Researcher: A tryptophan stands out on this target, a head-tail adaptor protein from Sphingosinicella: a broad aromatic side chain at the edge of the site where our small helical binder sits. Adaptors of this family help join a phage's head to its tail. Here are the two chains.

Target sequence: MSGEMAGALKERIAIGVSGAGDAAGAAGDPVFGVPVWASVESEPPAMGARGERLAAPARYTIVMRGEASAKVGDRLQWRGERLTVIAVTRDPLRPDRILLRAEARP

Starting binder: MREFTPAEREVIRDYRAVLREQARSKGVSLEILLRYAEPAFRNGVANQPGLSEEGKRALIEEYKRMRRRYVAALKRKAAA

Here is the predicted structure of the unmutated complex.
Amino acid sequence: MSGEMAGALKERIAIGVSGAGDAAGAAGDPVFGVPVWASVESEPPAMGARGERLAAPARYTIVMRGEASAKVGDRLQWRGERLTVIAVTRDPLRPDRILLRAEARP
Amino acid sequence: MREFTPAEREVIRDYRAVLREQARSKGVSLEILLRYAEPAFRNGVANQPGLSEEGKRALIEEYKRMRRRYVAALKRKAAA
Repeated sequence: MSGEMAGALKERIAIGVSGAGDAAGAAGDPVFGVPVWASVESEPPAMGARGERLAAPARYTIVMRGEASAKVGDRLQWRGERLTVIAVTRDPLRPDRILLRAEARP
Repeated sequence: MREFTPAEREVIRDYRAVLREQARSKGVSLEILLRYAEPAFRNGVANQPGLSEEGKRALIEEYKRMRRRYVAALKRKAAA
């Protein structure tokens, strides 16, 4: 990981594993592991055609090291918030990072 | 027997904090969480910078020791 990216990853995010529920008998809630380093940026609130604020969940753009294993539907825990990954982008020209888009979902 | 490196100790410390918070928020024992958390723990360890392969293996073994310790502690409470 470049020193430039390492300095930018200042947040801790725990990634939940839906397969942890295959450990038979856990409630449908995910179980979280060791937090990983990430950057987190809030996305602007959604606005309607007339400029009104839409009642939509908060969304975040998240960057992690490219080794991170996260998929659409995975649950994240960040600063007491529960998020769901809604998009994953891997740029082949920047294999050292993975970009996630996540949405607040309690 | 092997001493943990500072990076490995940080992982253990961070995980214990996550574990305690999950136990509180879910209203379940640490033993129950540790019974089911190994895949999530392994995923997090794989994503930590500054760990050797030996260090990753040592952390997995420490996870298993934690799990055994909480089972043993639960048995002592139940017997009391």

What surrounds that tryptophan in the starting design?

Modeller: It is Trp37 of the target, and the binder's Pro49, in a loop, rests against it. The neighbouring target stretch, Pro30 to Val36, is mostly nonpolar, and both binder helices lie along it. In helix 1, Val11, Tyr15 and Val18 cover Val34, Gly33, Phe32 and Pro35, while Asp14 and Lys26 form salt bridges with the target's Arg12 and Asp29. In helix 2, Tyr36, Ala40, Phe41 and Asn47 reach Ala23, Val17, Val34 and Val36. All of this, contacts and outcomes alike, is the likely but unverified prediction of a structural model, not a measurement.

Researcher: Take the starting design as the baseline. The first round puts alanine in place of Phe41, in helix 2. What happens?

Modeller: The edit is expected to reduce affinity, so the baseline stays. Phe41 lies against the target's Val34. With alanine the model settles on no reliable pose, so there are no new contacts to read. Alanine is probably too small to fill the space the ring leaves.

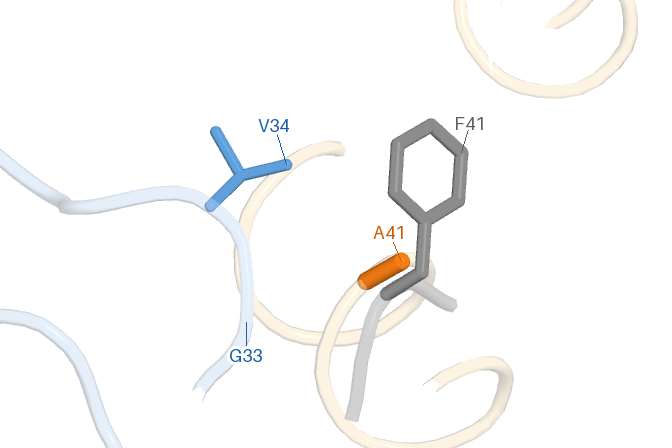
Alanine in place of the binder's Phe41, near the target's Gly33 and Val34; the old side chain is gray, the new one orange and the target's residues blue. Here and below, any dashes link polar atoms that lie close in one sampled model; the description keeps to bonds found in a majority of the models.

Researcher: Next, methionine in place of Ala37, also in helix 2.

Modeller: By the model, this version is less likely to bind, and the baseline is unchanged. Ala37 only grazes the target's Val31. The longer methionine leaves the predicted pose unsettled, perhaps because there is little room for it there.

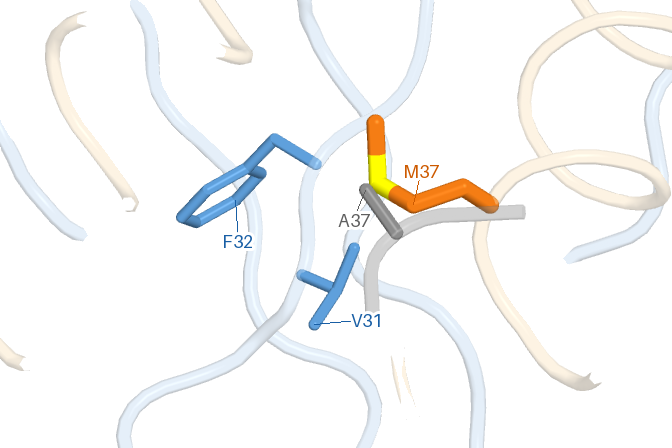
Methionine in place of the binder's Ala37, near the target's Val31 and Phe32.

Researcher: And phenylalanine in place of the same Ala37?

Modeller: That edit, too, is expected to reduce affinity, and it is set aside. The old contact is the same light touch on Val31, and again no dependable pose comes back. Crowding by a bulky side chain would fit this result as well.

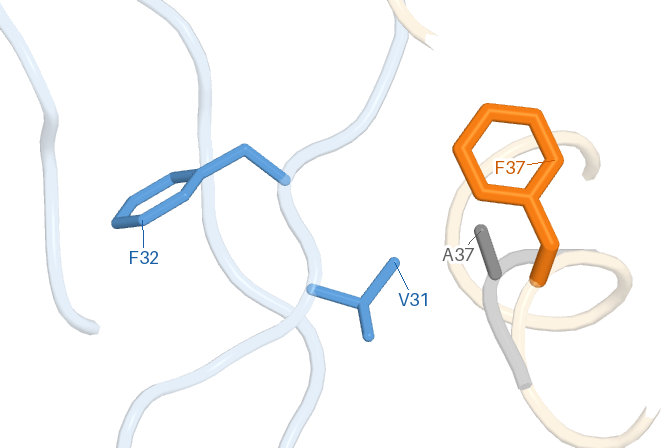
Phenylalanine in place of the binder's Ala37, near the target's Val31 and Phe32.

Researcher: Staying in helix 2, this round has serine in place of Leu33.

Modeller: The edit is expected to enhance affinity and joins the baseline. The contacts don't clearly say why. Leucine and serine both touch the target's Val31 only lightly, and the changes lie elsewhere. Val28 now meets Asp29, Asn47's backbone bonds to Arg65 and Gln48 bonds to Arg12, while Gln22 loses its hydrogen bond to Phe32's backbone and Lys26 its salt bridge with Asp29.

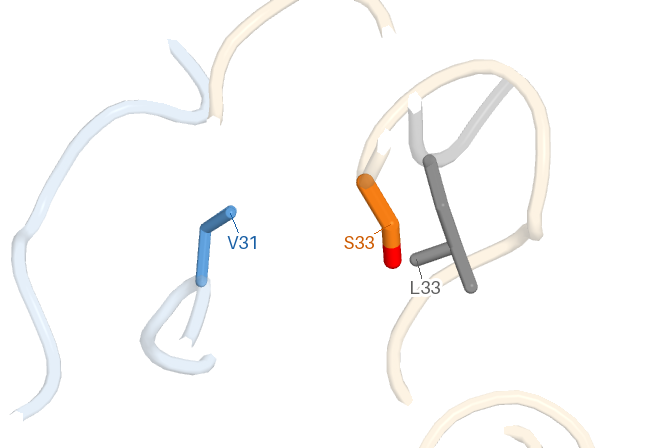
Serine in place of the binder's Leu33, near the target's Val31.

Researcher: Back to Phe41, now with leucine in its place.

Modeller: A much weaker binder is expected, with affinity sharply reduced, so the baseline holds. Phe41 still covers the target's Val34 beforehand, and the leucine version gives no trustworthy pose. Leucine is nonpolar and fairly large, so greasiness alone doesn't seem to satisfy this position.

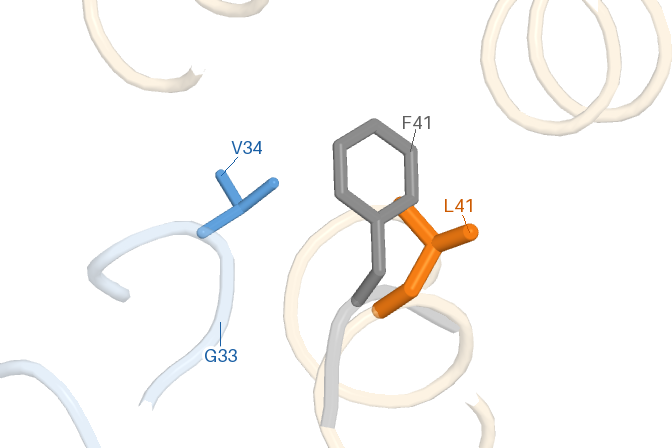
Leucine in place of the binder's Phe41, laid onto the earlier design's pose, near the target's Gly33 and Val34.

Researcher: What about leucine in place of Val28, in the loop between the helices?

Modeller: It is less likely to bind, by the model, and is not kept. Val28 rests against the target's Asp29; leucine has no steady contact with the target at all. Gln22 also loses its contact with Phe32. The slightly larger side chain may simply fit this spot less well.

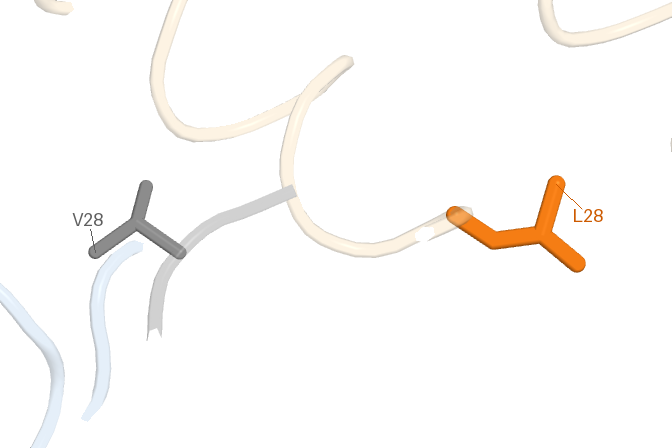
Leucine in place of the binder's Val28, with the old binder laid onto the new pose; no target residue is close enough to be drawn.

Researcher: In helix 1, leucine in place of Tyr15.

Modeller: Affinity is expected to be reduced severely, and the baseline remains as it was. Tyr15 lies over the target's Gly33 and Val34. Once leucine replaces it, the model offers no firm pose. The likely loss is the broad aromatic surface, which leucine cannot supply.

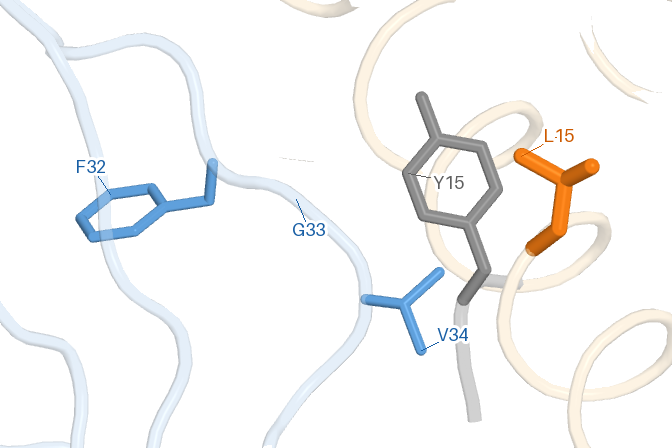
Leucine in place of the binder's Tyr15, near the target's Phe32, Gly33 and Val34.

Researcher: This round puts alanine in place of Asn47, near the end of helix 2.

Modeller: The edit is expected to enhance affinity greatly, and it becomes part of the baseline. Asn47 touches the target's Val36 and Ala68, its backbone bonds to Arg65, and its side chain bonds to Ala68's backbone. Alanine gives up only that last bond, and Pro49 gains contact with Arg65. A small nonpolar side chain probably suits Val36 and Ala68 better than a polar one.

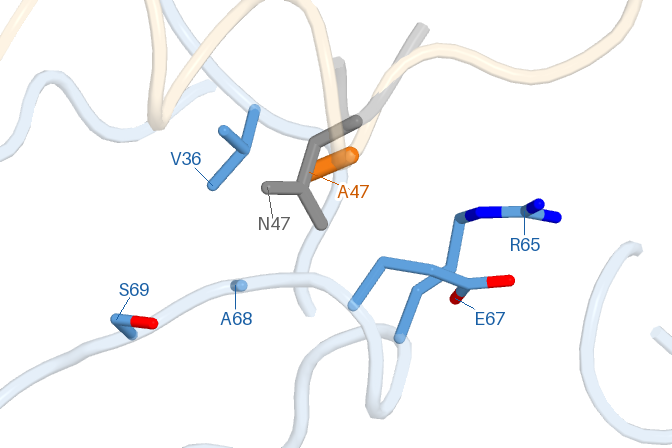
Alanine in place of the binder's Asn47, near the target's Val36, Arg65 and Ala68.

Researcher: Position 41 once more: isoleucine in place of Phe41.

Modeller: Affinity is expected to stay about the same, so the baseline is kept. Phe41 meets the target's Val34, whereas isoleucine meets Gly33. Around it, Val18 trades Phe32 and Pro35 for Gly33, Tyr15 leaves Gly33, Gln22 reaches Val31, and Lys26's backbone bonds to that of Asp29. Why isoleucine is tolerated when leucine isn't, the contacts don't explain; the rest of the binder also differed between those rounds.

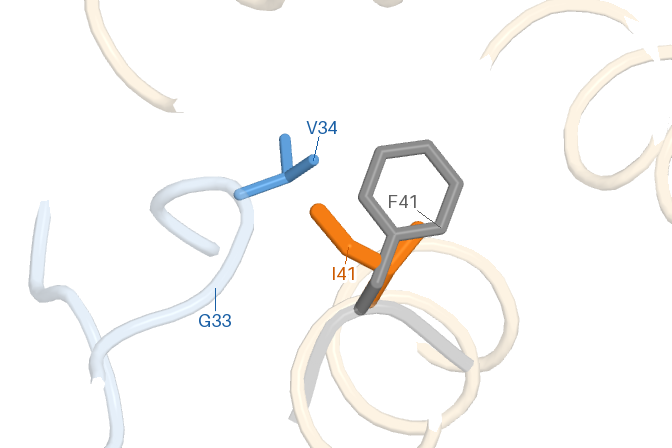
Isoleucine in place of the binder's Phe41, near the target's Gly33 and Val34.

Researcher: Now the loop after helix 2, with serine in place of Gln48.

Modeller: No real change in affinity is expected, and the edit is not carried forward. Gln48 lies on the target's Val34 and its side chain bonds to Pro35's backbone. Serine keeps only faint contact with Val34 and Arg65. It seems the glutamine's contacts contribute little overall.

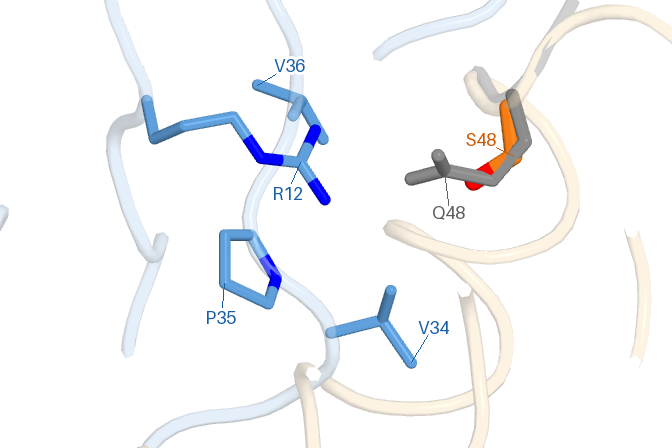
Serine in place of the binder's Gln48, near the target's Arg12, Val34 and Pro35.

Researcher: In helix 1, aspartate in place of Val18.

Modeller: This one is far less likely to bind, by the model, and the baseline stands. Val18 touches the target's Phe32 and Pro35; aspartate holds on to Pro35 only. Gln22 also loses its bond to Pro30's backbone. A negative charge is a poor match for the nonpolar Phe32, which probably accounts for much of the drop.

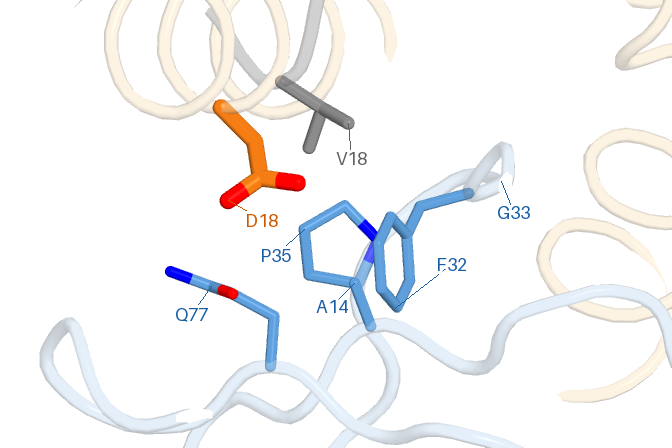
Aspartate in place of the binder's Val18, near the target's Phe32, Gly33 and Pro35.

Researcher: One turn further along the helix, lysine in place of Gln22.

Modeller: The edit is expected to reduce affinity and is dropped. Gln22 bonds to the backbone of the target's Pro30 and lies against Phe32. Lysine keeps the bond but not the contact with Phe32, and two neighbours lose theirs: Ala40 with Phe32, and Gln48 with Val34. The charged lysine is perhaps less at home beside that aromatic ring.

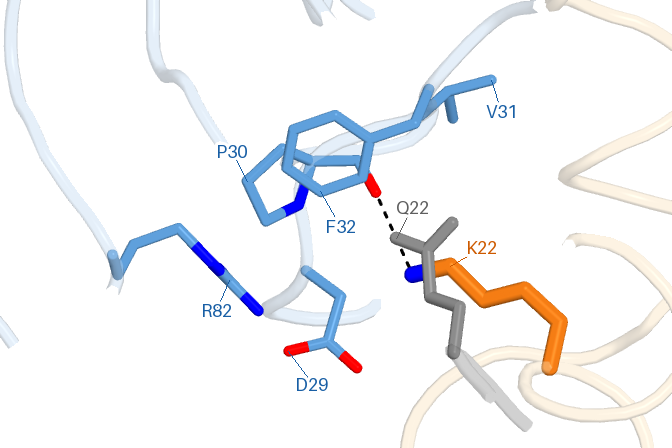
Lysine in place of the binder's Gln22, near the target's Pro30, Val31 and Phe32.

Researcher: Position 33 returns, with leucine in place of Ser33.

Modeller: It is more likely to bind, by the model, and the baseline takes it up, restoring the starting residue there. Serine only skims the target's Val31, while leucine now covers it, a natural pairing of nonpolar side chains. Lys26 also regains its salt bridge with Asp29. The opposite edit was favored earlier, when position 47 was still asparagine, so the best choice here appears to depend on the rest of the binder.

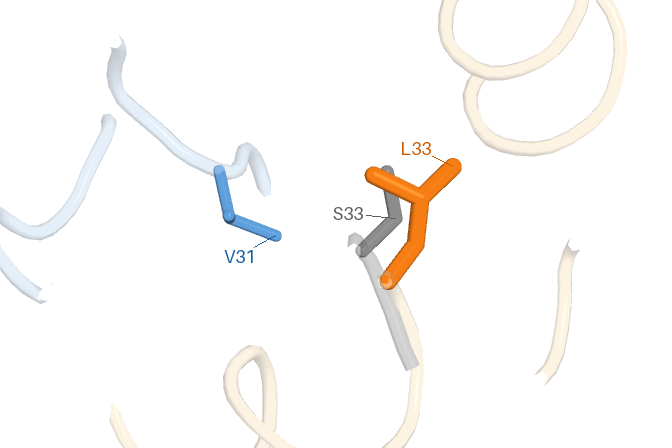
Leucine in place of the binder's Ser33, near the target's Val31.

Researcher: And the residue beside the tryptophan: alanine in place of Pro49.

Modeller: A steep loss of affinity is expected, and the baseline is untouched. Pro49 lies against the target's Trp37 and Arg65; alanine keeps only a trace of contact with Arg65. Gln22's bond to Pro30, Lys26's salt bridge and Ala40's contact with Val17 go too, though Tyr36 gains Val17. Alanine is likely too small to cover the tryptophan.

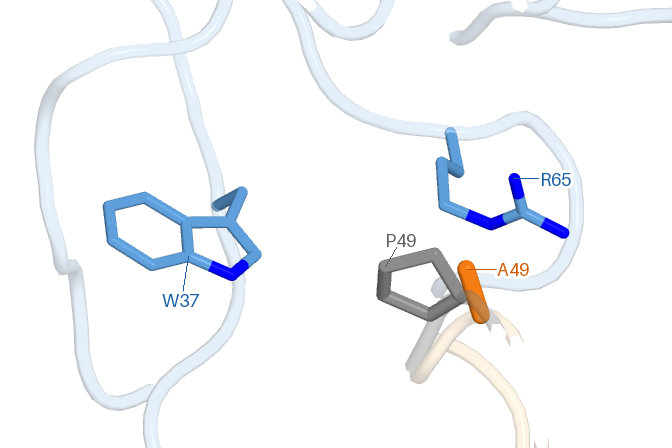
Alanine in place of the binder's Pro49, near the target's Trp37 and Arg65.

Researcher: In helix 2, arginine in place of Asn43.

Modeller: The arginine version is less likely to bind, by the model, and the baseline keeps Asn43. Asparagine touches the target's Ser69 and bonds to its backbone. Arginine keeps that bond, adds another to Ser69 and forms a salt bridge with Asp74, while Lys26 bonds to Pro30's backbone. The contacts don't explain the loss; extra polar bonds are evidently no guarantee.

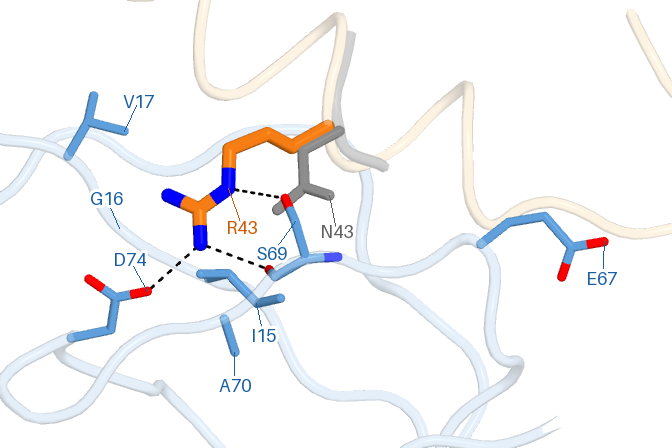
Arginine in place of the binder's Asn43, near the target's Ser69 and Asp74.

Researcher: Then proline in place of Asp14, in helix 1.

Modeller: The edit is expected to reduce affinity and is not adopted. Asp14 pairs with the target's Arg12 and touches Pro35; proline keeps only Pro35. Glu10 picks up bonds to Arg12 and Trp37, and Ser25 one to Asp29, but Gln22 loses its contacts with Pro30 and Phe32, and Lys26 its salt bridge. Losing the negative charge opposite Arg12 is a plausible cause.

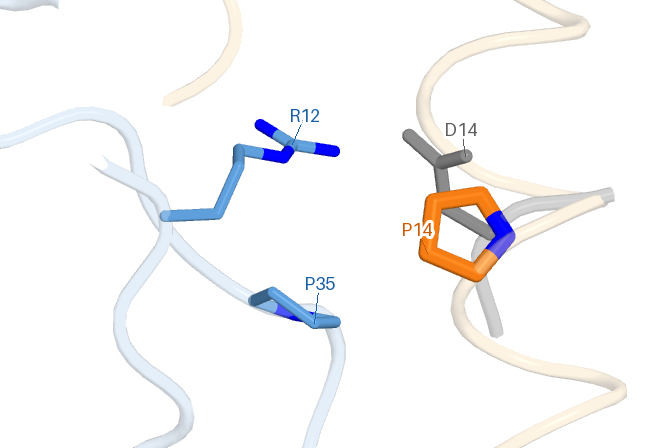
Proline in place of the binder's Asp14, near the target's Arg12 and Pro35.

Researcher: Where does that leave the best design?

Modeller: With the baseline as it now stands. Since position 33 is leucine again, it differs from the start only by alanine in place of Asn47, and it is expected to bind far better than the start.

Final binder: MREFTPAEREVIRDYRAVLREQARSKGVSLEILLRYAEPAFRNGVAAQPGLSEEGKRALIEEYKRMRRRYVAALKRKAAA

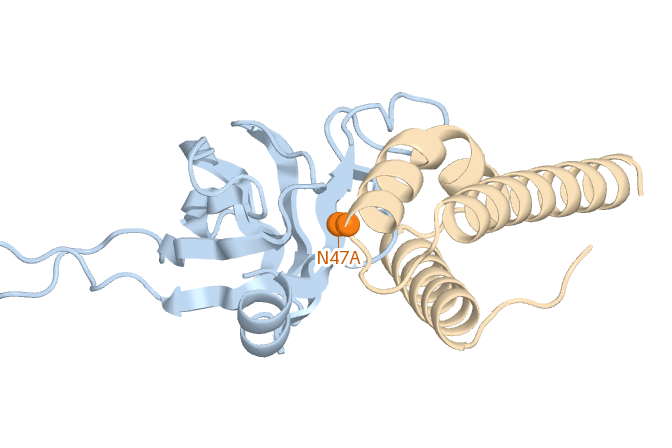
The whole final complex, target pale blue and binder pale orange, with the side chain that differs from the start, Ala47, as orange spheres.

Researcher: So what does this target want from a binder?

Modeller: The predictions favor nonpolar cover over Phe32 to Trp37, with a few well-placed polar contacts at its edges. Tyr15 should stay aromatic rather than become leucine, Val18 should stay nonpolar, and Pro49 should remain against Trp37. Position 47 favors a small nonpolar residue beside Val36 and Ala68. Position 41 accepts phenylalanine or isoleucine, but not alanine or leucine in the backgrounds tried. Position 33 favors leucine over Val31 once alanine is at 47, though serine did better before that.

At the edges, keep Asp14 facing Arg12, and Gln22 near Pro30 and Phe32. Lys26 pairs with Asp29 but was never edited, so its worth is untested. Avoid a negative charge near Phe32, larger side chains at Ala37, leucine at Val28 and arginine at Asn43. Gln48 can apparently become serine at little cost.